The site on this target, a phosphotransferase system EIIB component type 2/3 domain-containing protein, poses a mixed chemical problem. A binder has to cover exposed leucine, isoleucine and phenylalanine side chains while accommodating the charged residues beside them and a polar loop rich in glycine and threonine.

Target sequence: MRTYRILSACGTGIATSTVASETCKRLLAERGIPSVDISECKALEVVGRAEIFNPDVIIHTAEIPVNELKGYQTYRTLEFITGFGAEEKADEISEYLKSLE

Starting binder, a helical miniprotein of 94 residues: SMKRRLERLVKQIYRTIKRLPNAQDALNAALNFANVVEKSDDDLELLDIAIEFAKRAMKRIRRNVNVGSSRVKEVLRELREAKEELERMKRALQ

All structures and mutational effects here come from computational prediction, and none is measured.

At the start, binder helices 2 and 3 lie against the target's L78 to F84 stretch. Binder D42 and E45 hydrogen bond to the target backbone at T12 and G11, and binder D48 pairs with target R76. Each step mutates the incumbent, the best design so far, and is compared with it.

## Step 1: N32->R and F53->L

Binder N32 hydrogen bonds to the backbone of target I81, while F53 rests against target T82 and F84. With both replaced, predicted affinity increases greatly, and this variant becomes the incumbent.

R32 keeps the backbone bond, adds one to target T23 and lies against T82. L53 only grazes target F84, but binder A29 and F33 now meet target T82, and I49 reaches target L78. Arginine's reach or leucine's smaller bulk could be responsible.

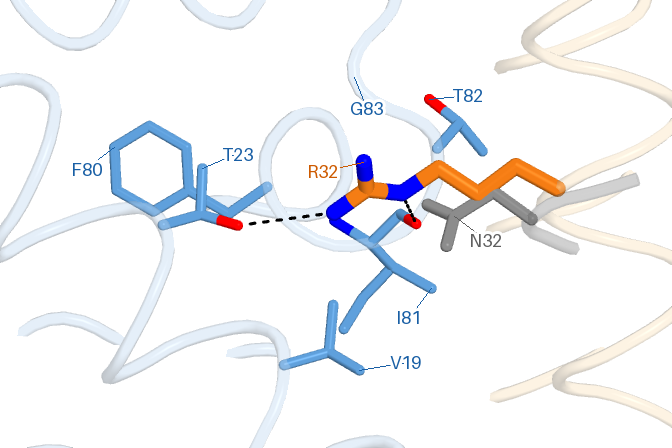
N32->R is shown with the old side chain in gray, the new one in orange, and target residues including T23, I81 and T82 in blue. Throughout, dashed lines are the polar contacts of just the one model drawn; only those that persist from model to model count as bonds in the text.

## Step 2: D42->S and I49->W

Binder D42 engages target G11 and the T12 backbone from a loop, and I49 on helix 3 sits against target L78 and I81. Predicted affinity decreases sharply, so the incumbent stays.

The variant has no reliable placement on the target. Tryptophan may be too large for the space, or serine may weaken the hold on the target loop.

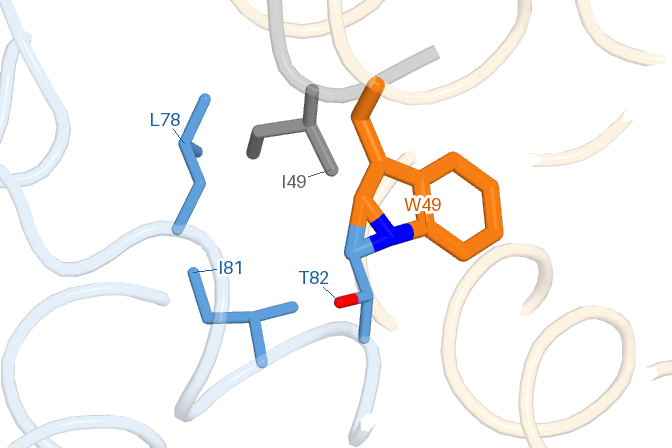
I49->W is shown beside target L78, I81 and T82.

## Step 3: F33->T

On binder helix 2, F33 leans on target T82. The mutation brings a large increase in predicted affinity and is carried forward.

T33 hardly reaches target T82, but binder R32 gains a hydrogen bond to the backbone of target F80 and closer contact with I81. The ring probably crowds this spot, so that removing it lets neighbouring residues settle better.

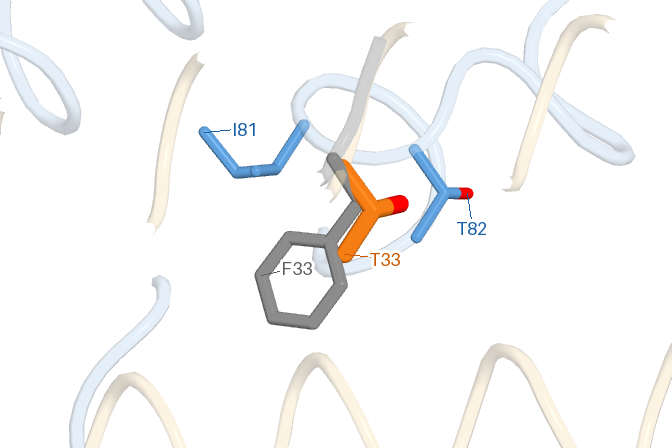
F33->T is shown with target I81 and T82.

## Step 4: D25->F and E52->H

Binder D25 just brushes target F84, while E52 touches target L78 and sits near the like charge of E79. Predicted affinity increases, and both mutations join the incumbent.

F25 covers target G83 and F84. H52 fits among target L78, E79, T82 and F84 and hydrogen bonds to T82, although binder R56 loses its salt bridge to target E79. Better burial of the target's phenylalanine and relief of charge repulsion are both plausible contributors.

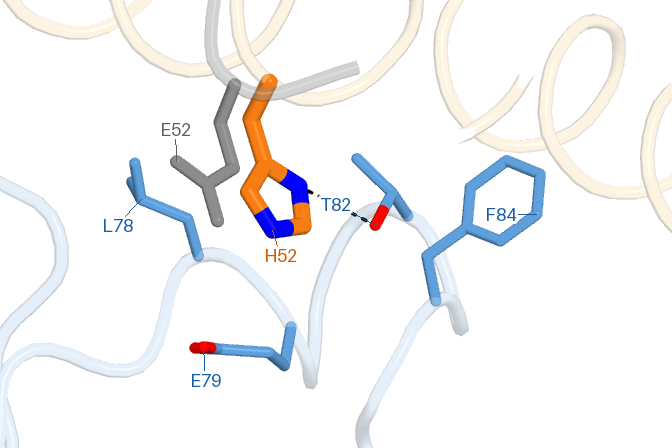
E52->H is shown among target L78, E79, T82 and F84.

## Step 5: K39->F, D41->A and I49->Q

Binder K39 grazes target A15, D41 hydrogen bonds to target T12, and I49 contacts target I81. Together the mutations cause a steep decrease in predicted affinity, and none is kept.

The modelled complex is too uncertain to read contacts from. As in step 2, binder I49 is replaced, which suggests that target I81 prefers an aliphatic partner, though other mutations could account for either result.

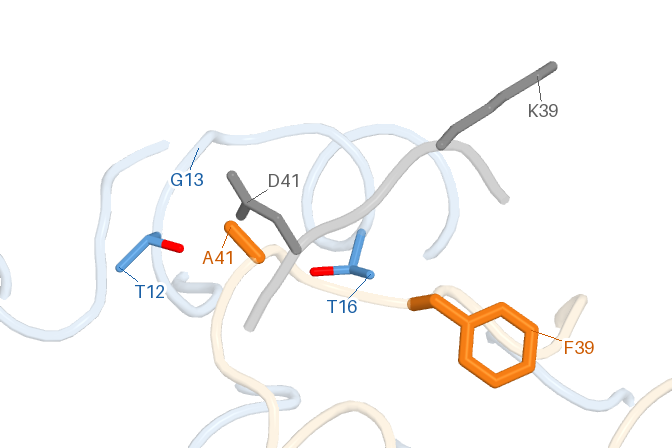
D41->A and K39->F are laid onto the earlier design's pose near target T12, G13 and T16.

## Step 6: A57->M

The methyl group of binder A57, on helix 3, touches target F84. With methionine, predicted affinity decreases greatly, and the alanine stays.

M57 still contacts target F84, while binder F25 loses target G83. That is little visible change for so large an effect, but the longer side chain may disturb the fit around the target's ring.

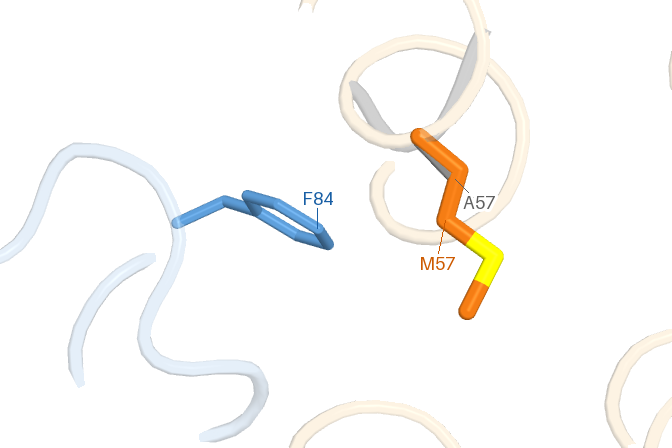
A57->M is shown next to target F84.

## Step 7: D48->Q and H52->Y

Binder D48 forms a salt bridge with target R76, close to the like charge of E63. H52 bonds to target T82 and touches L78, E79 and F84. The result is a large decrease in predicted affinity, and the incumbent holds.

Q48 offers target R76 only a hydrogen bond. Y52 bonds to target E79 in place of T82 and leaves F84, and binder R32 loses packing against target I81 and T82. Either the missing charge pair or the larger ring could be the cost.

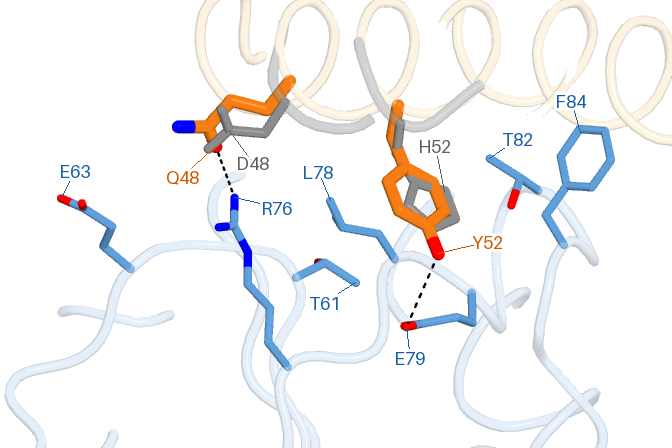
H52->Y and D48->Q are shown with target residues including E63, R76, E79 and T82.

## Step 8: H52->Q

Here binder H52 changes alone, in its niche among target L78, E79, T82 and F84. Predicted affinity decreases steeply, so histidine is retained.

Q52 preserves the hydrogen bond to target T82, and binder R56 regains its salt bridge to target E79, but the glutamine misses F84. The hydrogen bond therefore seems insufficient, and histidine's flat, compact ring probably matters as well.

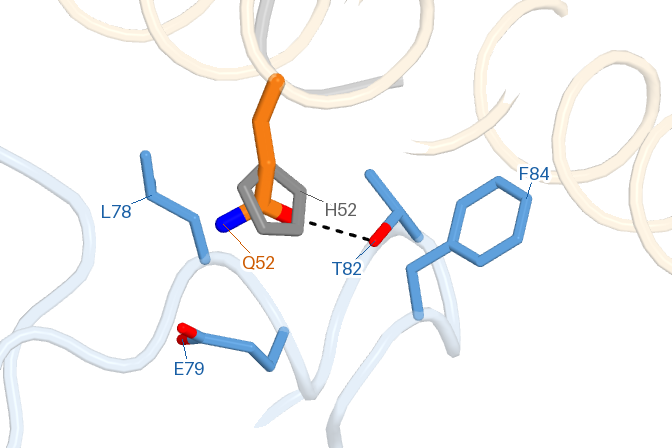
H52->Q is shown among target L78, E79, T82 and F84.

## Step 9: A29->G, R56->G and R60->W

Binder A29, R56 and R60 all contact target F84. Replacing the three increases predicted affinity and gives a new incumbent.

W60 lies against target F84, while the glycines make only glancing contacts. Binder A26, V36 and L53 gain target F84, T16 and T82 respectively, and R32 loses its bonds to target T23 and F80. Tryptophan may suit the aromatic partner better, or the glycines may allow a closer approach; their contributions cannot be separated.

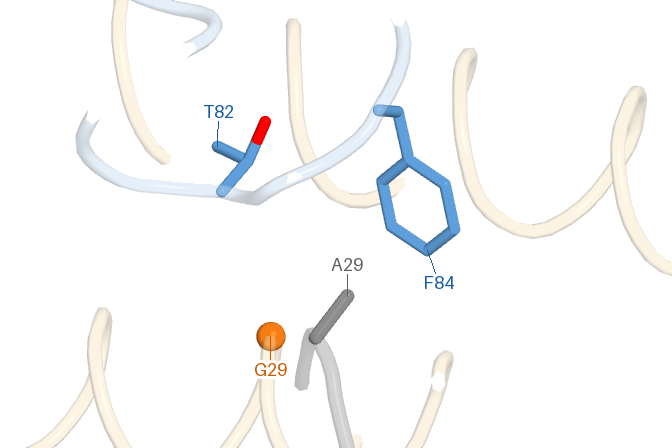
A29->G is shown with target T82 and F84.

## Step 10: D48->Q and L53->I

Binder D48 still pairs with target R76, and L53 rests on target T82 and F84. Predicted affinity decreases, and both mutations are dropped.

Q48 hydrogen bonds to target E63 and R76, and I53 keeps leucine's partners. Losing the salt bridge is a likely cause, consistent with step 7, although isoleucine's different branching may also fit less well.

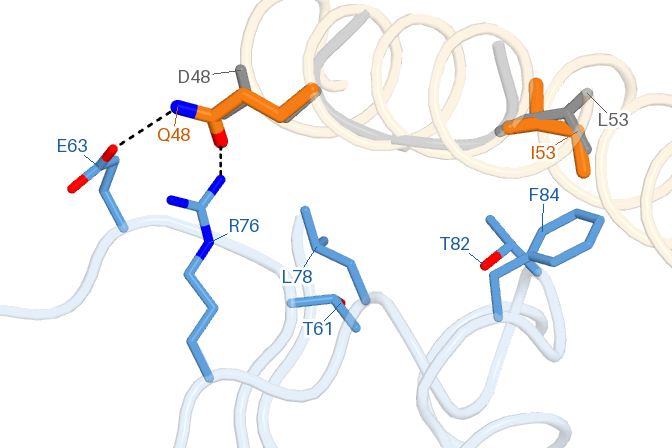
D48->Q and L53->I are shown with target residues including E63, R76, T82 and F84.

## Step 11: R32->V

Binder R32 now touches target V19 and bonds to the I81 backbone. Predicted affinity is essentially unchanged with valine, and the incumbent keeps R32.

V32 only skims those target residues, while binder S40 gains a hydrogen bond to target T16. Arginine appears dispensable in this background, where it has already shed several earlier contacts.

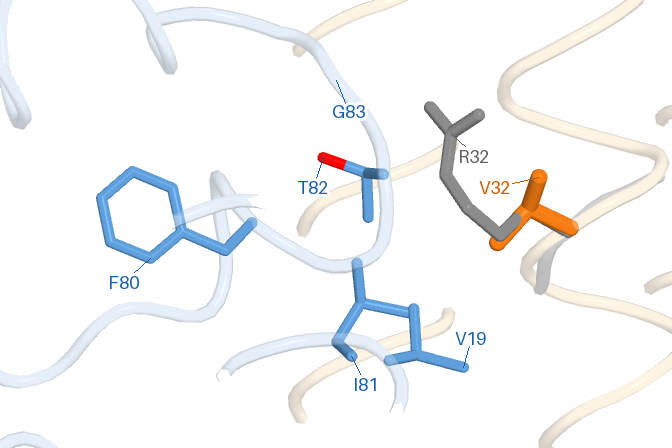
R32->V is shown near target V19, F80, I81, T82 and G83.

## Step 12: D41->S

The binder loop residue D41 is by now in only marginal contact with target T12. Serine leaves predicted affinity about level and is not adopted.

S41 hydrogen bonds to target T12, and binder S40 to target T16. Such bonds may gain little because they replace similar ones to water.

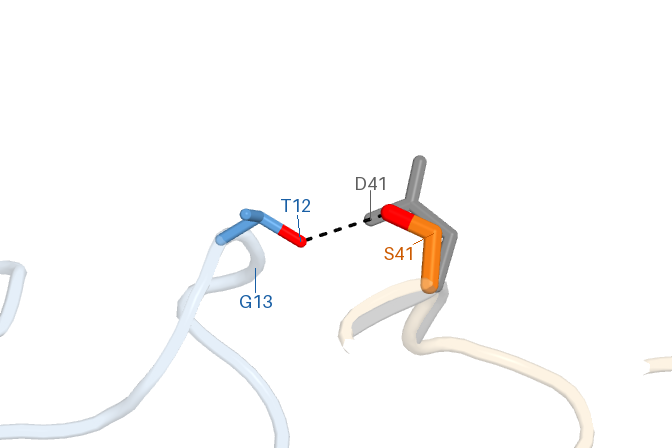
D41->S is shown beside target T12 and G13.

## Step 13: L9->I, T33->V and M58->R

Binder L9 and M58 have no consistent contact with the target, and T33 lightly touches target I81 and T82. There is no clear change in predicted affinity, so the incumbent stands.

I9 and R58 remain off the interface. V33 meets target T82, while binder V36 loses target I81 and L53 loses target T82, so the packing changes may cancel.

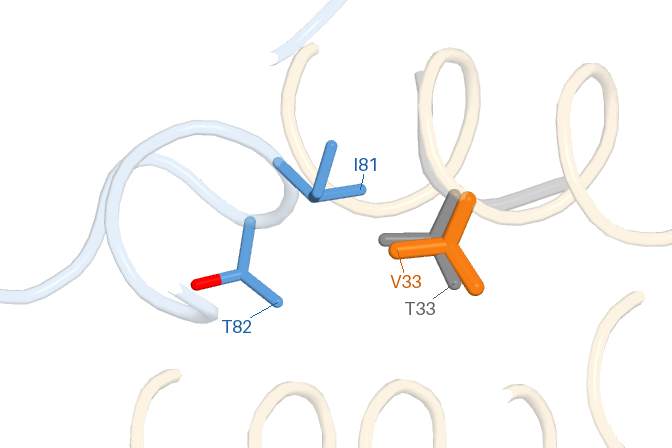
T33->V is shown with target I81 and T82.

## Step 14: V36->A

From helix 2, binder V36 contacts target T16, V19 and I81. Predicted affinity holds roughly steady with alanine, and valine remains.

A36 just grazes target T16, binder E45 gains a hydrogen bond to that threonine, and L53 loses target T82. Despite its several neighbours, valine seems to contribute little, or the new bond compensates.

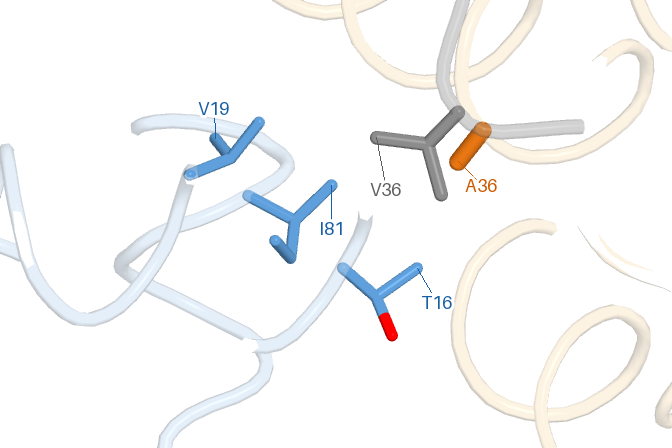
V36->A is shown with target T16, V19 and I81.

## Step 15: D48->Y, L53->S and G56->I

Binder D48 pairs with target R76, L53 covers target T82 and F84, and G56 scarcely reaches that phenylalanine. Predicted affinity decreases greatly, and the variant is discarded.

No dependable bound arrangement emerges. The mutations remove a charge, make a hydrophobic position polar and add bulk beside target F84, any of which could be responsible.

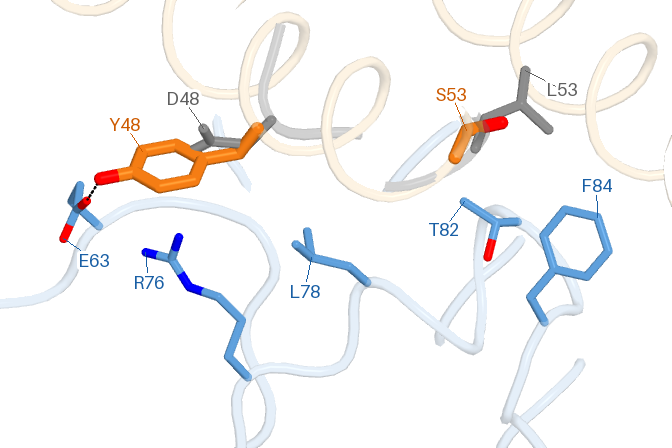
D48->Y and L53->S are shown with target E63, R76, L78, T82 and F84.

## Step 16: T33->V

Binder T33, at the fringe of target I81 and T82, now changes alone. Predicted affinity stays about the same, and threonine is kept.

The contacts shift as in step 13, with V33 gaining target T82 as binder V36 and L53 give up some packing. Since the similarly sized valine and threonine perform alike, the gain in step 3 probably reflects size more than the hydroxyl.

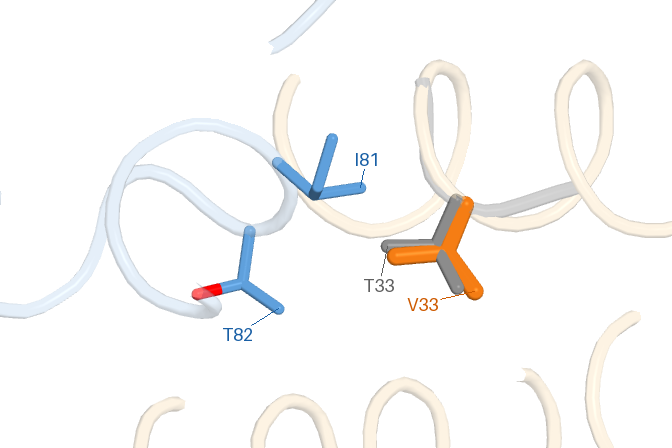
T33->V is shown beside target I81 and T82.

## What the predictions favor

The best design overall is the incumbent from step 9, with predicted affinity far above the start and a confidently modelled interface. It carries D25->F, A29->G, N32->R, F33->T, E52->H, F53->L, R56->G and R60->W.

Its sequence: SMKRRLERLVKQIYRTIKRLPNAQFALNGALRTANVVEKSDDDLELLDIAIHLAKGAMKWIRRNVNVGSSRVKEVLRELREAKEELERMKRALQ

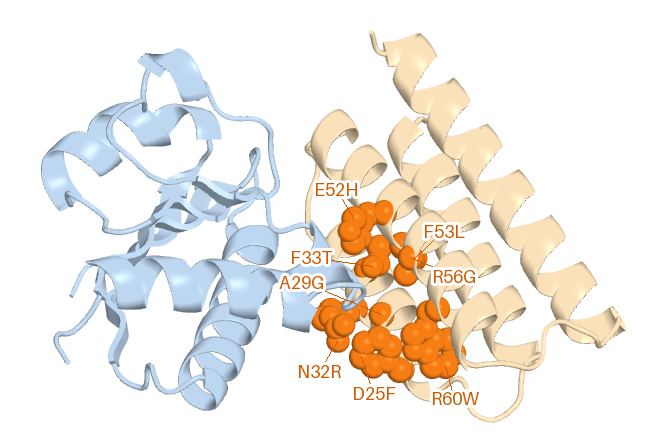
The whole final complex is shown with the target in pale blue, the binder in pale orange, and side chains that differ from the start as orange spheres.

The predictions favor a binder that surrounds target F84 with nonpolar surface without crowding it. Here binder F25, L53 and W60 supply that surface, alongside small residues at 26, 29, 56 and 57. Single mutations give the firmest preferences: histidine at binder position 52, bonding to target T82 while touching F84, alanine over methionine at 57, and a small side chain such as threonine or valine at 33.

Combined mutations suggest, less firmly, keeping an aliphatic residue at binder position 49 against target I81 and an acid at 48 opposite target R76. Binder E45 holds the target's G11 backbone and T61 but is never varied, while binder positions 32, 36 and 41 tolerate the smaller residues tried singly. The predictions mainly argue against bulk at 33 or 57, replacing the histidine at 52, and counting on extra peripheral hydrogen bonds to improve the design.